Student: The target is region 4 of sigma-70 from Bacillota.

Target sequence: MSRTFYSEYVNHCLRFYARHDRPKFHSEADKHNWAACDSALKSFSDNDRAMLLYIYREGDTVPDNIYQLAKSKGISQDSIWKLVNELERKVAKRRGLL

Starting minibinder: MSVEEEKEKLEKEFEEKLKKALEVIPEKQREAFEKFLRKRFEEQLEDLKLGEYPPEIILSKMDGIVFYLQWLIDKKKKGEKENVEVSPEDMN

Predicted complex (target, then binder):
């Protein structure tokens, strides 16, 4: 499956969510983006959700954060990519892009 | 605003913003991008007609598509080019 046209946008939404605890929203669309991220993340286990939040919160790129997380936890990068891809699909679907 | 009024507003915004967003998409990708976005928006219109979901959920998804298009337009204002890959063969 090739990378989809909305991947950068979904990354933007998730980084905003992970970096802000109680944001002020400038529009209803921003509020709905935040809610979609929140809802999608709640479908994951506590451990998986913590890993996903780390990946989007930290300042490095998503691939770099996945590499560091995999190394630190002694798990495969592929297993983390599977979670990341699932999360991004869930957010996109909730916002009508999938 | 009524469901019908919000739907009509979103239809107008979709067409306007899709046209502008296509200008920031590389020419080779425009046809596939437009086809994919129109398919997604038409799916929401069909769901709204069928009444199988609460209308506020469907209107929220339509708004999500419109806001994505606005986000693309806004990135062009910063002088950034977008390279959007769409695989029409993967859209079954």
């Amino acid at each position: 499956m090739s990378r989809t046209f909305y991947s950068e946008y979904v990354n933007h939404c998730l980084r905003f969510y992970a970096r802000h605890d109680r944001p002020k929203f400038h529009s209803e669309a921003d509020k709905h983006n935040w809610a979609a991220c929140d809802s999608a993340l709640k479908s994951f286990s506590d451990n998986d959700r913590a890993m996903l939040l780390y990946i989007y919160r930290e300042g490095d790129t998503v691939p770099d954060n996945i590499y560091q997380l995999a190394k630190s936890k002694g798990i495969s990068q592929d297993s983390i990519w599977k979670l990341v891809n699932e999360l991004e699909r869930k957010v996109a679907k909730r916002r009508g892009l999938l | 605003m009524s469901v019908e009024e919000e739907k009509e507003k979103l239809e107008k915004e979709f067409e306007e913003k899709l046209k502008k967003a296509l200008e920031v998409i590389p020419e080779k990708q425009r046809e596939a991008f437009e086809k994919f976005l129109r398919k997604r928006f038409e799916e929401q219109l069909e769901d709204l007609k069928l009444g199988e979901y609460p209308p506020e959920i469907i209107l929220s998804k339509m708004d999500g598509i419109v806001f994505y298009l606005q986000w693309l337009i806004d990135k062009k204002k910063k002088g950034e080019k977008e390279n959007v890959e769409v695989s029409p063969e993967d859209m079954n």

Tutor: All structures and binding outcomes here are computed predictions, not measurements.

Student: The first round is Y68->H. In helix 3, binder Y68 touches target F5, Y9 and L97 and hydrogen-bonds to F5's backbone. What happens?

Tutor: It ranks worse, so the start remains our baseline, the best design so far. Histidine keeps the hydrogen bond but loses the packing against F5, as does binder L37. Its smaller, more polar ring probably covers this hydrophobic patch less well.

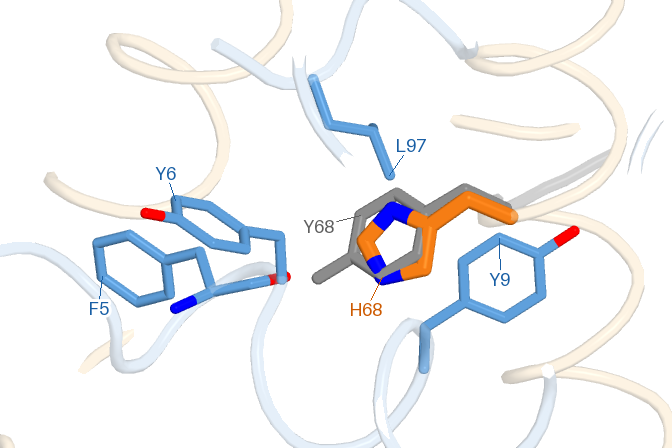
Y68->H, with the old side chain gray, the new one orange, and target F5, Y6, Y9 and L97 blue. Only one of the repeated predictions is pictured each time, with dashes for its possible hydrogen bonds; the text follows the consensus of the predictions, so the two can differ.

Student: Binder W71, also in helix 3, lies against target E8, Y9 and H12. What about W71->Y?

Tutor: It is predicted to be tolerated, with no gain, so W71 stays. Tyrosine still reaches Y9 and H12, which suggests the lost packing against E8 is dispensable.

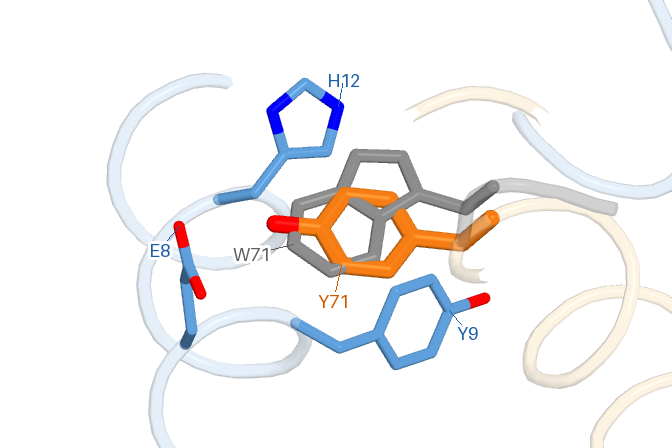
W71->Y beside target E8, Y9 and H12.

Student: And W71->I, removing the aromatic ring from those same neighbors?

Tutor: The ranking is again about level, and the baseline stands. Isoleucine touches only Y9, but the pose shifts and binder D90 gains a salt bridge to target R89 and contact with L98, possibly compensating.

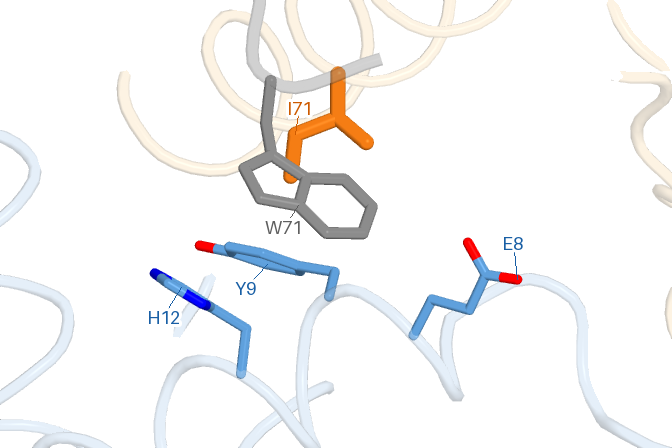
W71->I beside target E8, Y9 and H12.

Student: Binder K61, in helix 3, rests against target G96. How does K61->D fare?

Tutor: It is predicted to be severely damaging. The binder cannot be placed reliably, so no contacts explain it. Perhaps a short, negative side chain sits poorly near the backbone carbonyls where the target's helix ends.

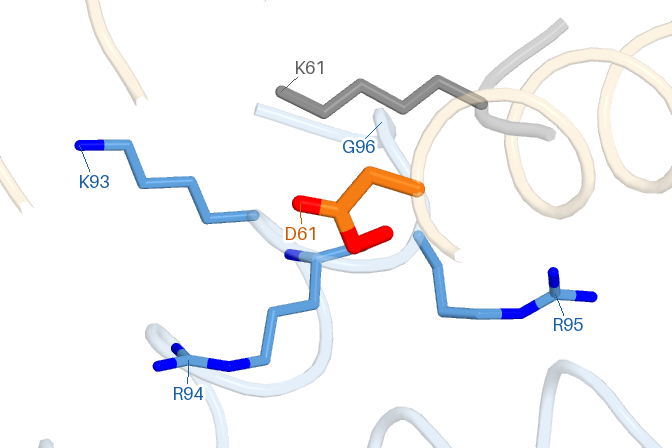
K61->D with target K93, R94, R95 and G96.

Student: In helix 2, binder F36 touches target F5. What does F36->L do?

Tutor: This variant ranks worse. The pose shifts, leucine finds no lasting contact, and binder F33 and L37 also leave F5. Reduced burial of that ring may be the cost.

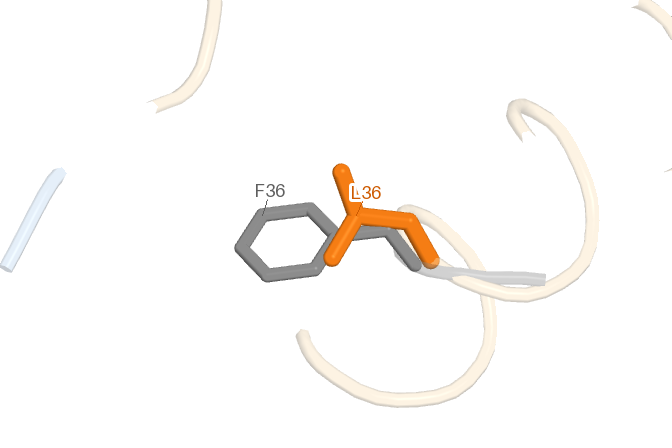
F36->L, with the old binder superimposed on the new pose.

Student: Binder E82 sits in a loop near target E8, another negative residue. What about E82->P?

Tutor: It is predicted to be advantageous and enters the baseline. Proline makes no stable target contact, and binder F33 loses touch with target F5. Relief of charge repulsion is the likely benefit, though a stiffer loop could contribute.

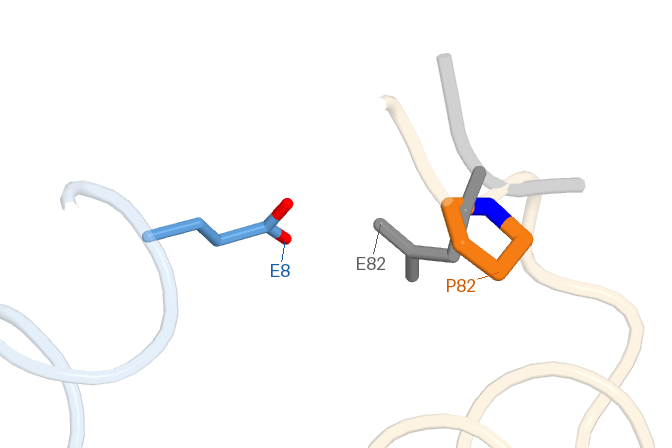
E82->P near target E8.

Student: Binder D63, in helix 3, touches target A29 and forms a salt bridge with R95. How does D63->E compare?

Tutor: It ranks about the same and is not kept. Glutamate preserves both interactions and adds a hydrogen bond to target H32, while binder F67 trades target Y9 for D30. Either acid seems to serve R95.

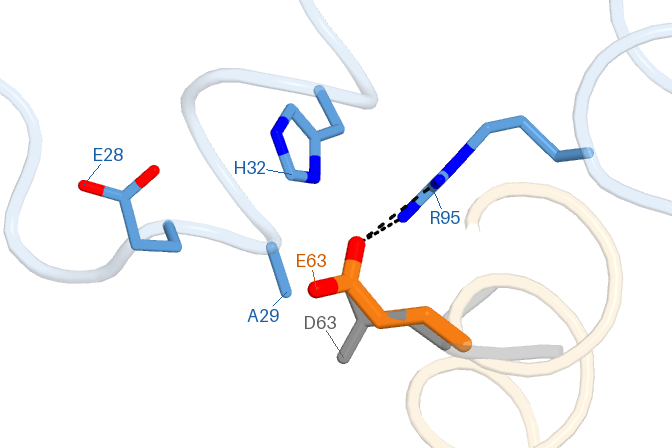
D63->E among target E28, A29, H32 and R95.

Student: Binder R40, in helix 2, lies along target L97 and L98. What follows from R40->W?

Tutor: The design ranks far worse, and its placement becomes uncertain. A rigid, bulky ring may not fit where flexible arginine meets the end of the target chain.

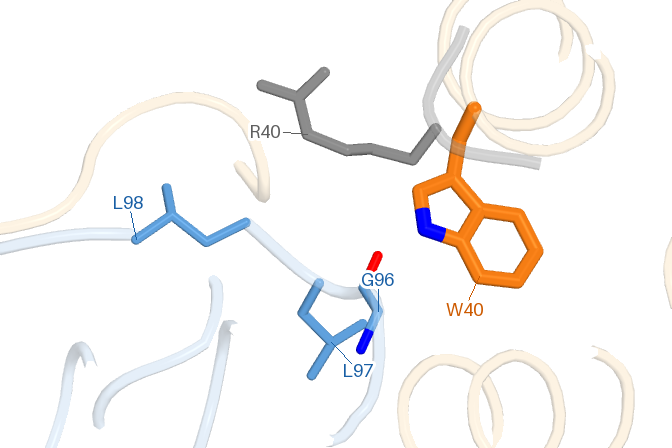
R40->W overlaid on the baseline pose, with target G96, L97 and L98.

Student: Binder S60, in helix 3, hydrogen-bonds to target R95 through both backbone and side chain. And S60->L?

Tutor: That substitution is predicted to be helpful and is carried forward with P82. Leucine keeps the backbone bond and leans against target H32. This packing apparently outweighs losing the hydroxyl's bond and a backbone bond between binder E85 and target F5.

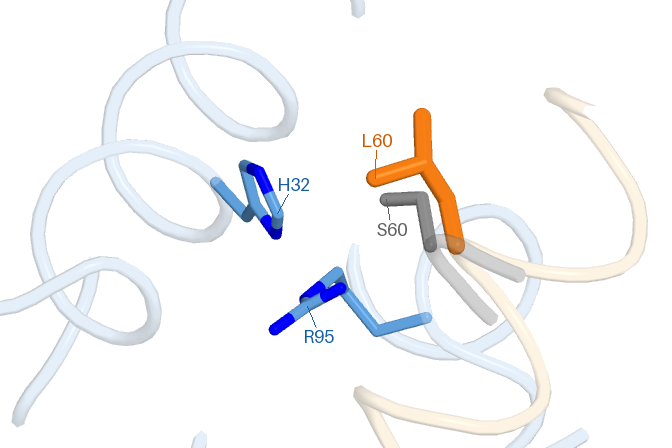
S60->L beside target H32 and R95.

Student: Y68->F removes the hydroxyl that bonds to target F5's backbone. Does that matter?

Tutor: It is predicted to be harmless, though no better, so tyrosine stays. Phenylalanine still contacts target F5, Y9 and L97. Taken with the histidine result, this suggests that ring packing matters more than the hydrogen bond.

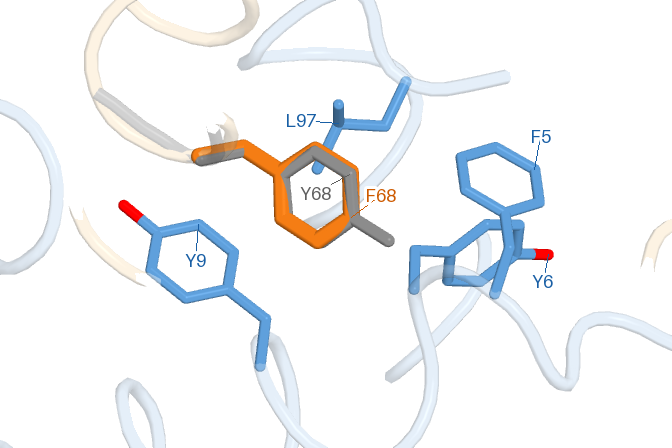
Y68->F with target F5, Y6, Y9 and L97.

Student: Binder L60 now touches target H32, and its backbone bonds to R95. What about L60->E?

Tutor: Glutamate ranks worse, so leucine remains. Both interactions survive, and binder F67 even gains contact with target Y9 and N33, so the contacts don't explain the drop. Partly burying a charge might be unfavorable here.

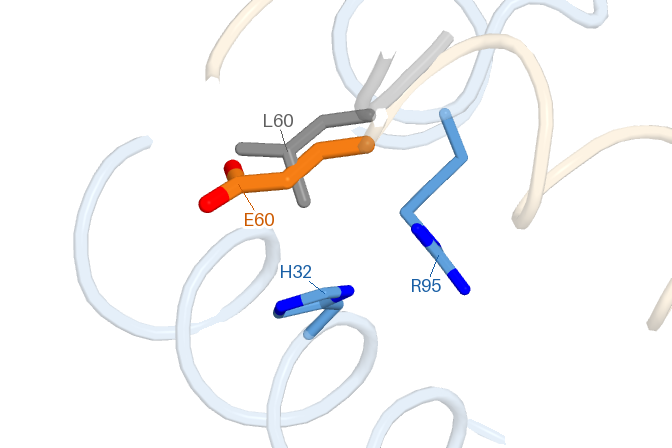
L60->E beside target H32 and R95.

Student: This round repeats F36->L, now alongside L60 and P82, with binder F36 still against target F5. What is the result?

Tutor: This time it ranks better and becomes the baseline. Leucine holds its contact with F5, and binder R40 gains a hydrogen bond to target L97's backbone. Its effect seems to depend on the surrounding design, though we can't tell which accepted substitution makes the difference.

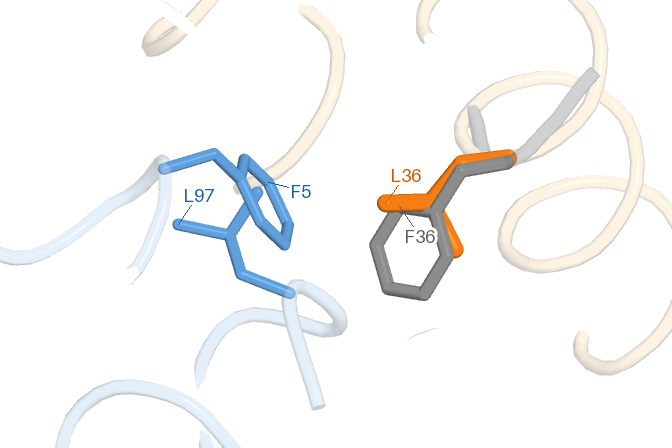
F36->L with target F5 and L97.

Student: Y68->A takes away the whole ring that meets target F5, Y9 and L97. How does it fare?

Tutor: It is predicted to be very harmful. Alanine still touches Y9 and L97 but loses both the packing and the hydrogen bond with F5. Gains elsewhere, including binder F33 against F5, don't make up for it. A large ring reaching F5 appears important.

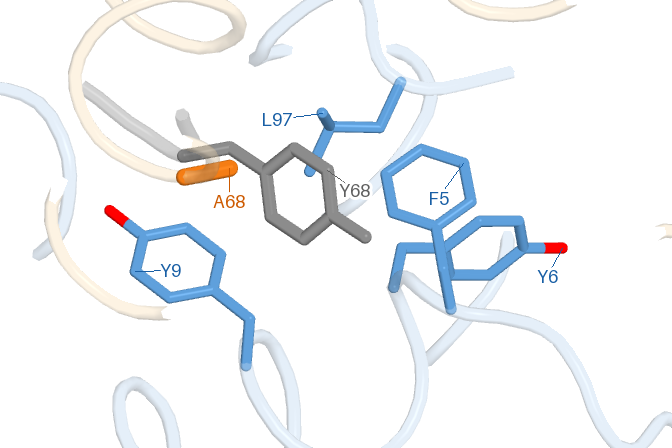
Y68->A with target F5, Y6, Y9 and L97.

Student: Binder I65, in helix 3, touches target G96 and shares a backbone hydrogen bond with R95. What does I65->V change?

Tutor: The ranking hardly moves, and isoleucine stays. Valine keeps both interactions, although binder K61 loses contact with R95. Isoleucine's extra carbon probably adds little.

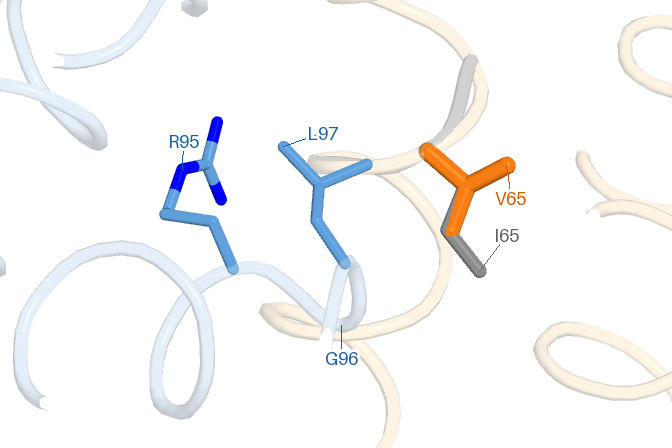
I65->V beside target R95, G96 and L97.

Student: Binder D63 now hydrogen-bonds to target H32 besides pairing with R95. What does D63->E do on this baseline?

Tutor: Again it is predicted to be tolerated, without displacing aspartate. Glutamate retains both interactions and adds packing against target A29 and H32, so the acidic group seems to count more than its reach.

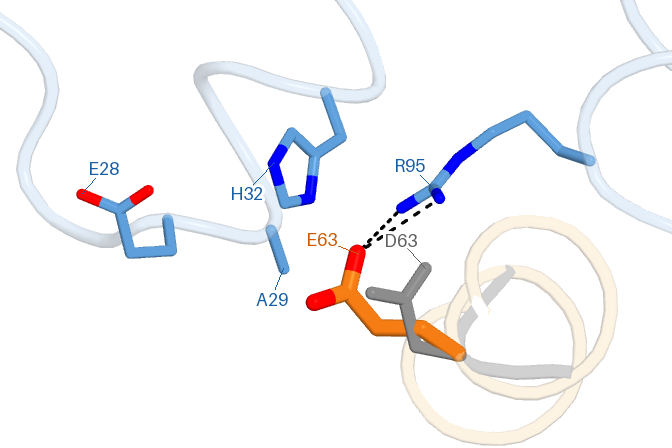
D63->E among target E28, A29, H32 and R95.

Student: Binder G64, in helix 3, only grazes target R95 and L97. What about G64->Y?

Tutor: It ranks far worse, with no dependable bound arrangement. Glycine probably lets the helix approach the target closely, leaving no room for a ring.

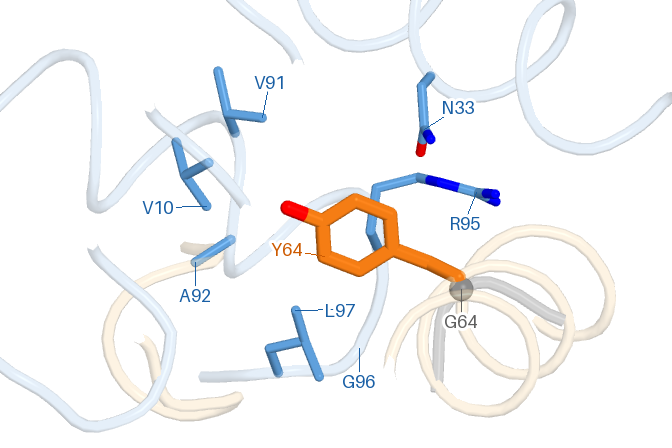
G64->Y overlaid on the baseline pose, with target V10, N33, V91, A92, R95, G96 and L97.

Student: Which design is best overall?

Tutor: The one carrying F36->L/S60->L/E82->P. It ranks far better than the start, and its interface is predicted with confidence.

Final sequence: MSVEEEKEKLEKEFEEKLKKALEVIPEKQREAFEKLLRKRFEEQLEDLKLGEYPPEIILLKMDGIVFYLQWLIDKKKKGEKPNVEVSPEDMN

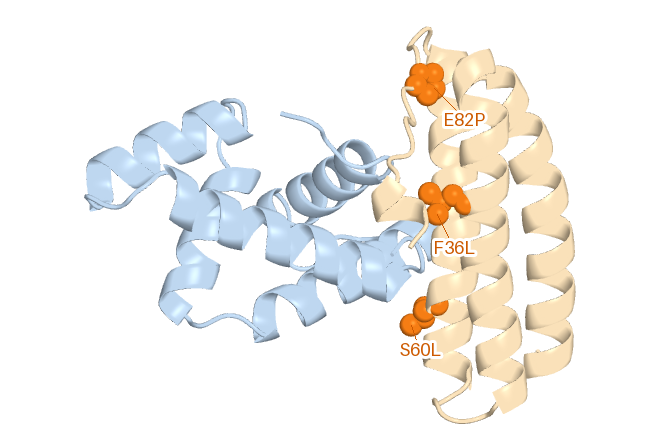
The final complex, with the target pale blue, the binder pale orange, and side chains that differ from the start as orange spheres.

Student: What does this target want from a binder?

Tutor: The predictions favor an interface carried mainly by helix 3, with tyrosine or phenylalanine at binder position 68 covering target F5, Y9 and L97. They favor leucine at 60 against target H32, and accept either acid at 63 opposite target R95. From helix 2, R40 meets the target's tail and L36 meets target F5, although leucine is preferred there only in the design with L60 and P82.

Binder position 71 accepts tryptophan, tyrosine or isoleucine, and 65 accepts isoleucine or valine. Binder F67 touches target A29 and binder K75 pairs with target E8, but neither is varied, so their importance is unknown.

On the binder, the predictions argue against an acid at 60, 61 or 82, histidine or alanine at 68, and a bulky ring in place of R40 or G64.